# Editing a minibinder against Ves

A phenylalanine on a strand of Ves, the various environmental stresses-induced protein of Reichenbachiella, offers a binder a flat, oily ring to lean on. Here a 93-residue minibinder meets that ring and its neighbors. Both the structures and the outcomes below are computed, with nothing measured in a lab.

Target sequence: MIIQHLKPNPSKTITWAKGTSQELFIYPPASDFQKRDFLFRISLATVEAEQSMFTPLPGIQRTLMLLEGKHTLTHEGHHTKKLLPFDQDIFQGDWQTCSRGKATNFNLMCREGAQGTLKHIGVSHSEQVVCHLVADVELIYLHTGNATCEDKRLTAGDFLMIEQQSFEQVIINCSNGCDFIQVSIFLK

Starting binder: MRRRLRAFRRLDFSRFSPEDLLAVRMAIAALLRSPDPAQGEQVRRLYESFKGSPAAVVLHAIVVMFDSGAPPDPEERELLRRAYRALRRARRR

A model of the two together, with the target as the first chain:
């Protein structure tokens, strides 16, 4: 099992008319969002307008989790979903999607060749969190709080990228409350 | 207990597409991790998408495990882990 500690890169933040978008992770590392040659991509996006239209992203499946605020996603011809903190919605990037409400979202984008899931793990006190690792690639994002994992000290915005051999676990020591997002990626 | 996971005891995935292999691995992982209602619903949606494929019987068995409310016992967990590893190896070939 190999554990990599990844820190946020502020240069990966793009401002757009209705908010911001920060690329948190892209795989393979040499791939590029504009070229659409990635298998999966993770971003943190803020919608700062009360209404906005998502840019269509053909060939991309999106899993969007609300981190802060609240909003309603309407996918024309498909479904409407109201999101509260840590609720998530799964939709296709080529759908006509609009949002109502201001929010900060954690986005997983998967192209052909990958699929993934998101799981929120929240603790309100200092405690150990056991994360079960079952996917081909596991990433753990620290949204709030401070934590340690082995010799690594995590602050909000940090990732762990974990490559596993077989059904292992990691123990994360949370200091005075944390919210984690576990990203589990299955490669075709 | 033998009946709950019968589909996994002699799992034949020679006709599984890459999508079938992936779907079954995702469903097994959901059941093994620490299942909750949201994960159970995601697996049910996955099963519905794969009706008519060779993976459907296996996916349904996992849906039944979620619906039973009885988590896998140690023997069932080992069977699921073995199935996952076999499906993962098949992906690489």
């Amino acid at each position: 099992m190999i554990i990599q500690h990844l820190k946020p890169n502020p240069s990966k933040t793009i401002t757009w008319a209705k908010g911001t978008s920060q690329e948190l992770f892209i795989y393979p590392p040499a791939s590029d969002f504009q070229k659409r040659d990635f298998l999966f991509r993770i971003s943190l996006a803020t919608v700062e307008a009360e209404q906005s239209m998502f840019t269509p992203l053909p060939g991309i499946q999106r899993t969007l989790m609300l981190l802060e605020g609240k909003h309603t996603l309407t996918h024309e011809g498909h479904h409407t979903k109201k999101l509260l903190p840590f609720d998530q919605d799964i939709f296709q990037g080529d759908w006509q999607t609009c949002s109502r409400g201001k929010a900060t979202n954690f986005n997983l984008m998967c192209r052909e060749g990958a699929q993934g899931t998101l799981k929120h793990i929240g603790v309100s006190h200092s405690e150990q969190v056991v994360c079960h690792l079952v996917a081909d690639v596991e990433l753990i994002y620290l949204h709030t709080g401070n934590a340690t994992c082995e010799d690594k000290r995590l602050t909000a915005g940090d990732f762990l990228m974990i490559e596993q051999q077989s059904f292992e676990q990691v123990i994360i020591n949370c200091s005075n409350g944390c919210d984690f997002i576990q990203v589990s990626i299955f490669l075709k | 207990m033998r009946r709950r996971l019968r589909a996994f005891r002699r799992l034949d995935f020679s006709r599984f597409s890459p999508e079938d292999l992936l779907a079954v691995r995702m469903a097994i992982a959901a059941l093994l991790r620490s299942p909750d209602p949201a994960q159970g619903e995601q697996v049910r949606r996955l099963y519905e998408s794969f009706k008519g494929s060779p993976a459907a019987v296996v996916l349904h068995a996992i849906v039944v495990m979620f619906d039973s409310g009885a988590p896998p016992d140690p023997e069932e967990r080992e069977l699921l882990r073995r199935a996952y590893r076999a499906l993962r190896r098949a992906r690489r070939r």

The ring is target Phe186, covered by binder Leu22, Met26 and Ala29 from helix 2 and Tyr84 from helix 5. Nearby, binder Arg25, Arg88 and Arg91 form salt bridges with target Asp136. A script picks the edits, and each mutant is built on and compared with the template, the best design so far.

## Glu19 to Ile, Met26 to Ile

These helix 2 edits are predicted to be strongly unfavorable for binding. In the template, Glu19 pairs with target Lys188 and Met26 rests against target Gln115 and Phe186. The mutant has no reliable placement, perhaps because isoleucine supplies neither the charge nor methionine's flexible reach. The template stays.

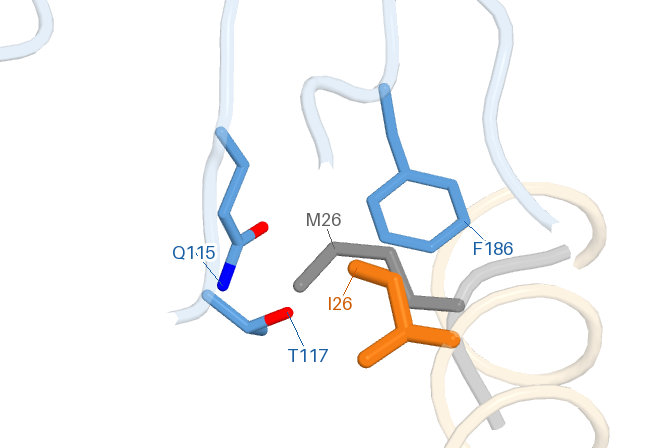
Met26 to Ile near target Gln115, Thr117 and Phe186, with the old side chain gray, the new one orange and target residues blue. Throughout, dashed lines are the polar contacts of just the one model drawn; the text follows the consensus of the predictions, so the two can differ.

## Arg81 to Asn, Arg85 to Leu

The computed outcome of these helix 5 edits is a large loss of binding. Binder Arg81 lies against target Phe167, which Arg85 only grazes. Asparagine may be too short to cover that ring, though the mutant's position is too uncertain to tell. Both edits are dropped.

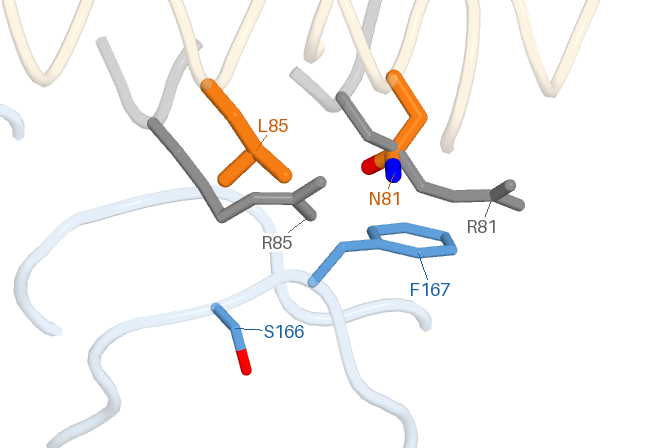
Arg81 to Asn and Arg85 to Leu beside target Ser166 and Phe167.

## Tyr84 to Asn, Arg85 to Met

This pair probably makes no difference to modelled binding. Asn84 gives up tyrosine's packing against target Phe167 and Phe186 but keeps the hydrogen bond to target Val134's backbone, while Met85 makes no lasting contact. The tyrosine ring appears dispensable here, possibly because binder Arg25 now also lies against Phe186. The template is unchanged.

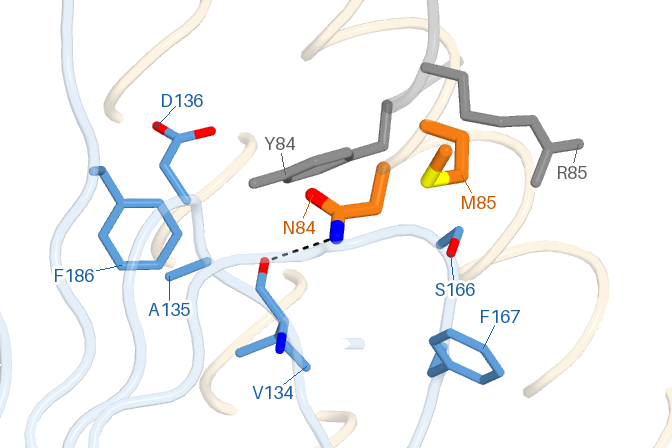
Tyr84 to Asn and Arg85 to Met with target Val134, Phe167 and Phe186.

## Pro18 to Arg, Met26 to Ser

What these helix 2 edits produce is much weaker predicted binding. Binder Pro18 normally touches target Lys188, which an arginine could repel, and serine offers little to replace methionine over target Phe186. No convincing complex emerges, and neither edit is kept.

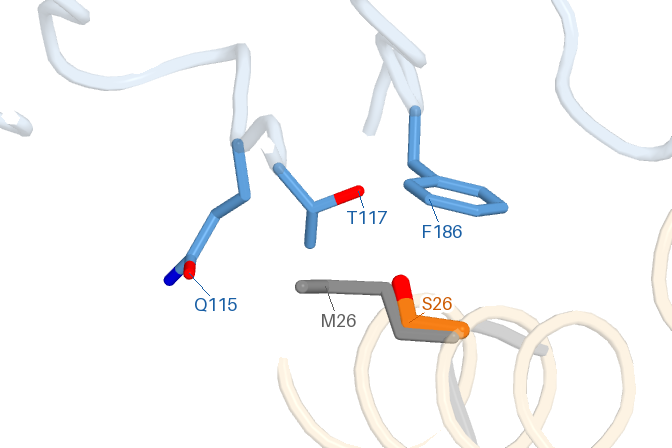
Met26 to Ser, overlaid on the template's pose, with target Gln115, Thr117 and Phe186.

## Leu22 to Phe, Arg85 to Val

With these edits, the binder's predicted grip is greatly loosened. Binder Leu22 fits against target Gln115 and Phe186, where a rigid ring may be too bulky. Position 85 has already tolerated methionine, so suspicion leans toward position 22, although the mutant gives no dependable structure. The template stands.

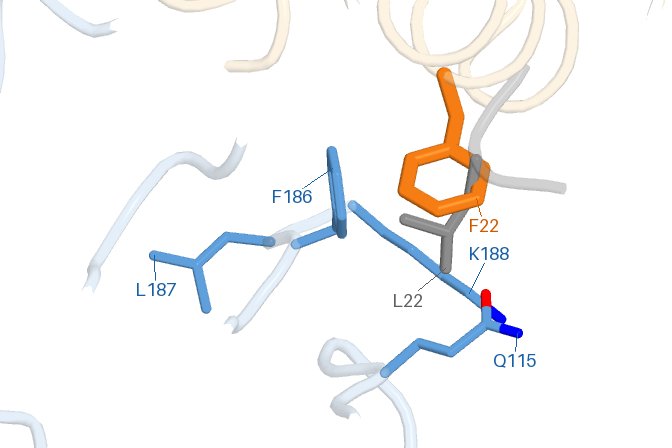
Leu22 to Phe among target Gln115, Phe186, Leu187 and Lys188.

## Ala29 to Leu, Tyr84 to Phe

This combination is computed to be highly unfavorable for binding. Binder Ala29 sits close against target Val134 and Phe186, so leucine may crowd them, while Phe84 lacks tyrosine's hydrogen-bonding hydroxyl. The mutant finds no clear seat on the target and is discarded.

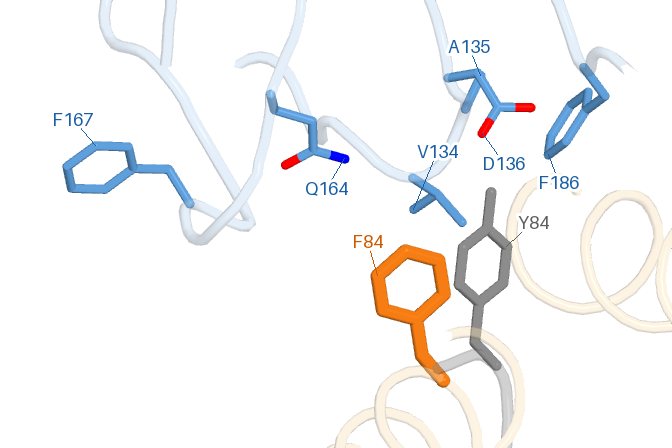
Tyr84 to Phe near target Val134, Phe167 and Phe186.

## Leu22 to Arg, Arg33 to Glu

The expected outcome of these helix 2 edits is a steep loss of binding. Arg22 puts a charge where leucine covers target Phe186, and Glu33 replaces an arginine that donates a hydrogen bond to target Ser184. Either could explain why the mutant's docking is uncertain, and neither is carried forward.

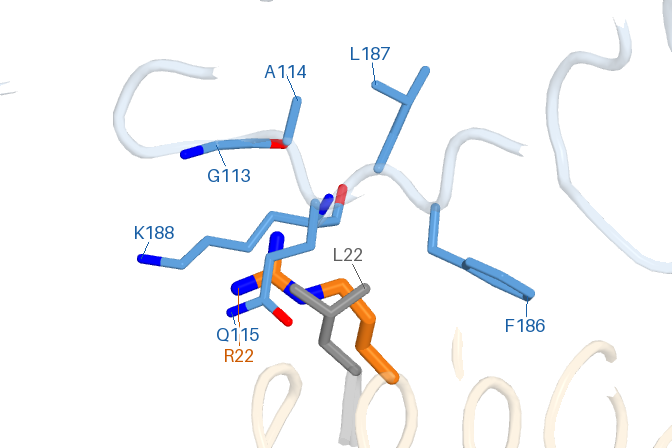
Leu22 to Arg beside target Gln115, Phe186 and Lys188.

## Leu32 to Lys, Arg91 to Glu

These edits probably impair binding severely, according to the prediction. On helix 2, Leu32 makes a hydrophobic contact with target Phe167. In the binder's tail, Arg91 engages target Asp136 and the Leu187 backbone, and glutamate would likely turn the salt bridge into repulsion. The mutant cannot be placed reliably, and the template remains.

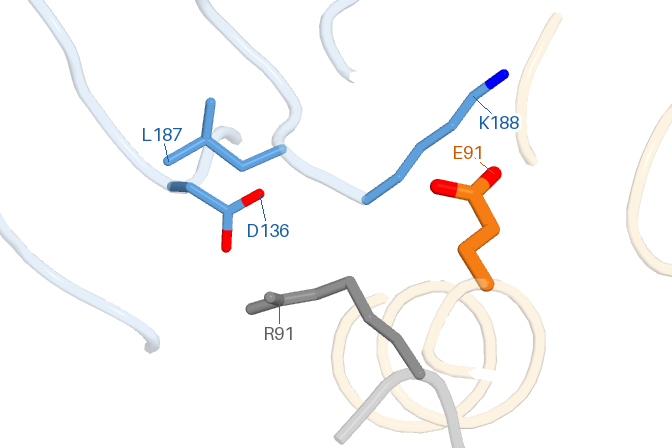
Arg91 to Glu with target Asp136, Leu187 and Lys188.

## Arg25 to Met, Tyr84 to Trp

What this pair produces is far weaker modelled binding. Methionine cannot reproduce binder Arg25's salt bridge to target Asp136 or its hydrogen bond to the Leu187 backbone. Tryptophan may also fit poorly beside target Val134, but there is no trustworthy structure to check. Both edits are set aside.

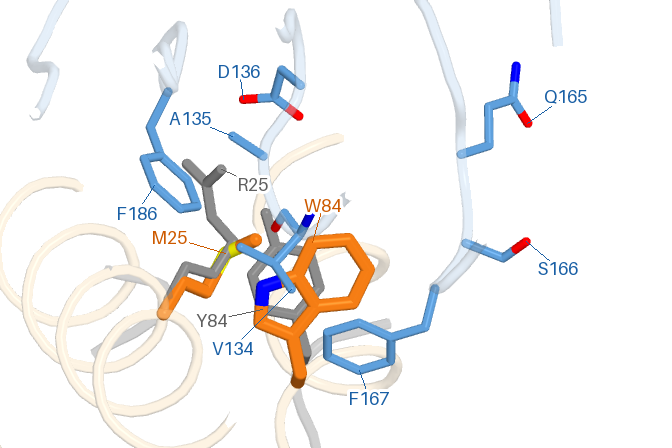
Tyr84 to Trp and Arg25 to Met around target Val134, Asp136, Phe167 and Phe186.

## Met26 to Phe, Gly40 to Ala

These edits greatly tighten the binder's predicted grip. Phe26 keeps methionine's contacts with target Gln115 and Phe186 and adds Thr117, while binder Ala38 now meets target Gln88. Ala40 has no stable contact with the target, though it may steady helix 3. The broader ring is a plausible cause, but the edits cannot be separated. This mutant becomes the template.

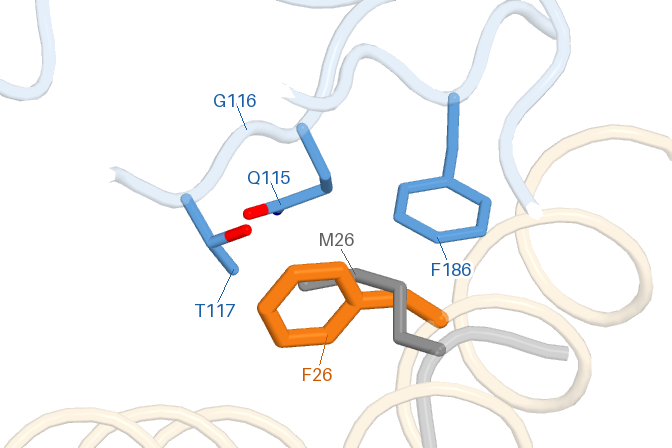
Met26 to Phe near target Gln115, Gly116, Thr117 and Phe186.

## Leu22 to Arg, Arg45 to Glu

This pair is predicted to be very unfavorable for binding. Binder Leu22 now nestles between target Gly113 to Gln115 and Phe186 to Lys188, whereas Arg45 on helix 3 only brushes target Ile90 and its neighbors. Burying a charge at position 22 seems the likelier problem, though the mutant has no settled placement. The template holds.

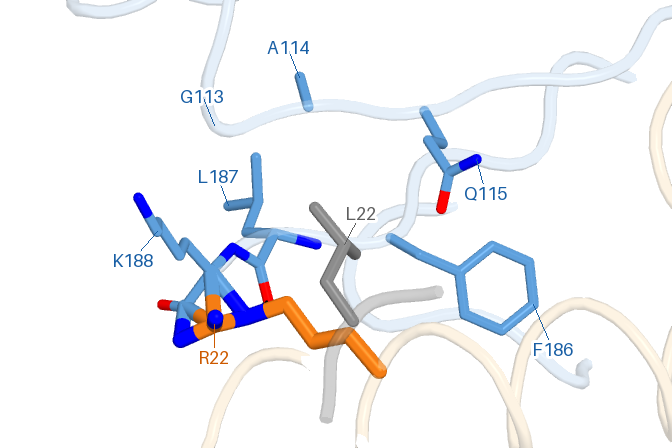
Leu22 to Arg among target Gly113, Ala114, Gln115, Phe186 and Lys188.

## Arg33 to Gln, Asp36 to Thr

The computed outcome of these edits is a gain in binding. Gln33 stays against target Val134 but loses arginine's salt bridge to Glu138 and hydrogen bond to Ser184. In the following binder loop, Asp36 skims target Gln88, while Thr36 has no consistent partner. These contacts do not explain the gain. Both edits join the template.

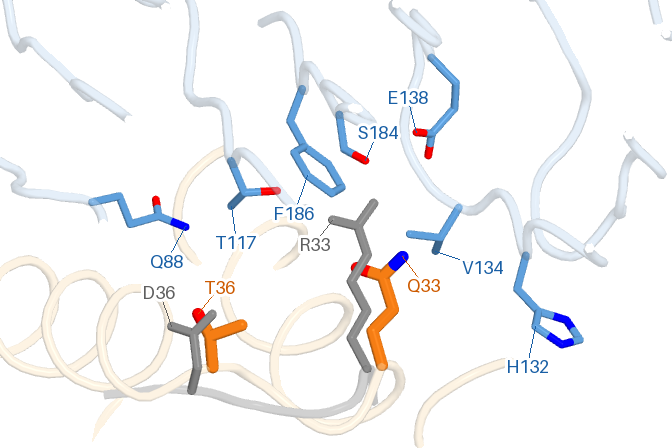
Arg33 to Gln and Asp36 to Thr with target Gln88, Val134, Glu138 and Ser184.

## Leu22 to Arg, Arg91 to Ala

These edits are expected to impair binding badly. Arginine again replaces the leucine over target Phe186, and alanine strips away binder Arg91's links to target Asp136 and Leu187. No firm binding position emerges, and the mutant is dropped. The repeated losses implicate Arg22, although it always comes with another edit.

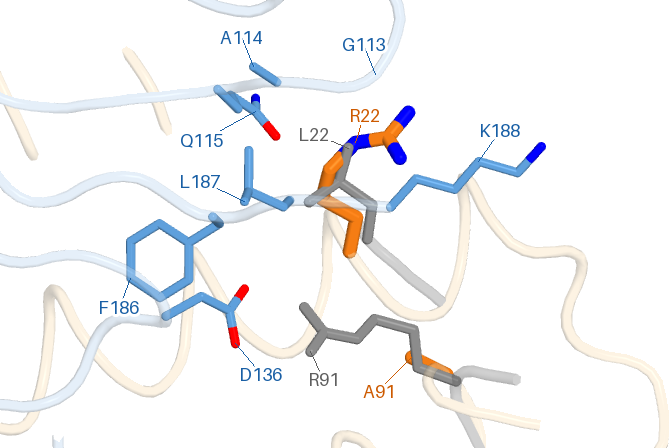
Leu22 to Arg and Arg91 to Ala near target Gln115, Asp136, Phe186 and Leu187.

## Glu19 to Asp, Ala29 to Gly

What these helix 2 edits produce is tighter predicted binding. Asp19 preserves the salt bridge to target Lys188 and remains near the like-charged Glu112, while Gly29 retains little of alanine's contact with target Val134 and Phe186. Elsewhere, binder Gln33, Ser34 and Gln39 gain hydrogen bonds to target Ser184, Lys119 and Thr117, respectively. Smaller side chains may let the binder settle differently. Both edits enter the template.

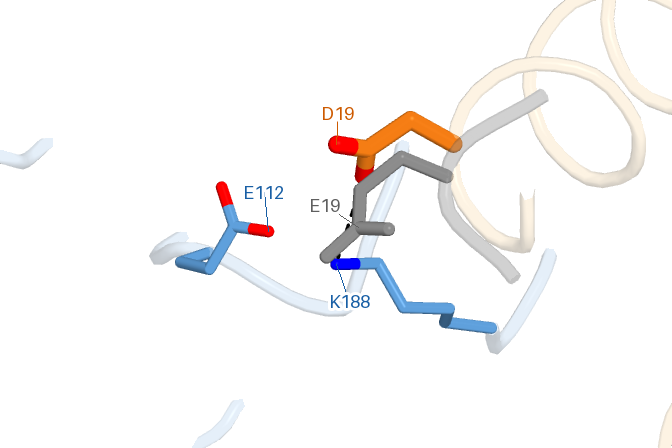
Glu19 to Asp beside target Glu112 and Lys188.

## Phe13 to Tyr, Phe66 to Leu

After these edits, the binder's modelled grip stays about as it was. Neither position 13, in a loop, nor position 66, on helix 4, holds onto the target before or after. Binder Gln33 picks up hydrogen bonds to target Glu138 and the His132 backbone without evident benefit, and the template is retained.

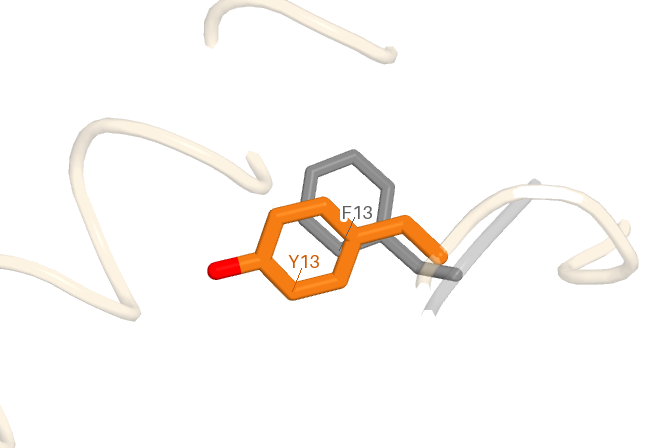
Phe13 to Tyr, with no target residue near enough to draw.

## Tyr84 to Phe, Arg91 to Met

This pair is predicted to be unfavorable for binding. Phe84 still rests on target Phe167 and Phe186, and Met91 on target Lys188. Gone are the hydrogen bonds to the target backbone at Val134 and Leu187, and the salt bridge to Asp136. Packing alone seems unable to replace these polar links, and the edits are left out.

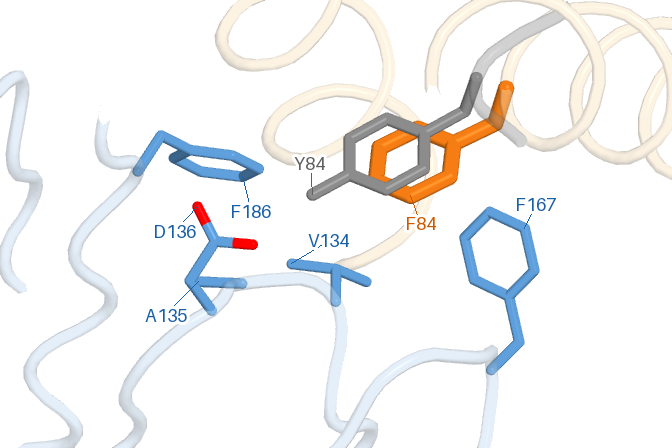
Tyr84 to Phe with target Val134, Asp136, Phe167 and Phe186.

## The resulting design

The best design is the template reached with Glu19 to Asp and Ala29 to Gly, which also carries Met26 to Phe, Gly40 to Ala, Arg33 to Gln and Asp36 to Thr. Its predicted binding is far better than that of the starting design, and its interface is modelled with confidence.

Final binder: MRRRLRAFRRLDFSRFSPDDLLAVRFAIGALLQSPTPAQAEQVRRLYESFKGSPAAVVLHAIVVMFDSGAPPDPEERELLRRAYRALRRARRR

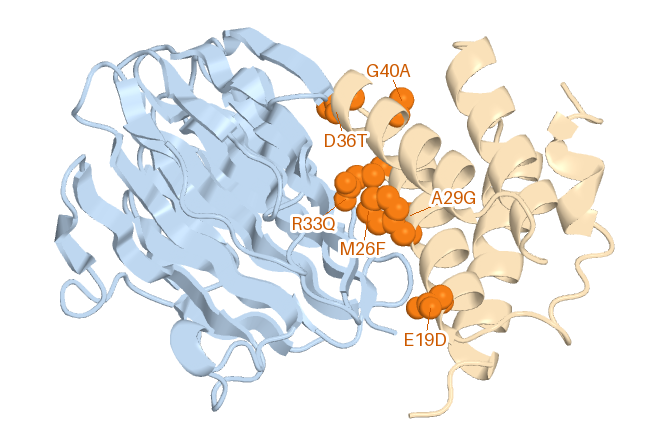
The final complex, with the target pale blue, the binder pale orange and side chains that differ from the start as orange spheres.

## What Ves wants from a binder

Every edit comes paired, so lessons about single positions are inferences. The predictions favor a fitted hydrophobic cover for target Phe186, with leucine at binder position 22, phenylalanine at 26 and something very small at 29. Binder Leu32 and Arg81 extend the cover to target Phe167.

Around that core, they favor polar anchors: arginines at binder positions 25 and 91 for target Asp136, an acid at 19 for target Lys188, and a side chain at 84, such as tyrosine or asparagine, that hydrogen bonds to target Val134's backbone. Binder Gln33 does well alongside Thr36, as does Ala40 alongside Phe26.

The predictions argue against charge or a ring at binder position 22, isoleucine or serine at 26, bulk at 29, and trading the polar anchors for purely oily side chains.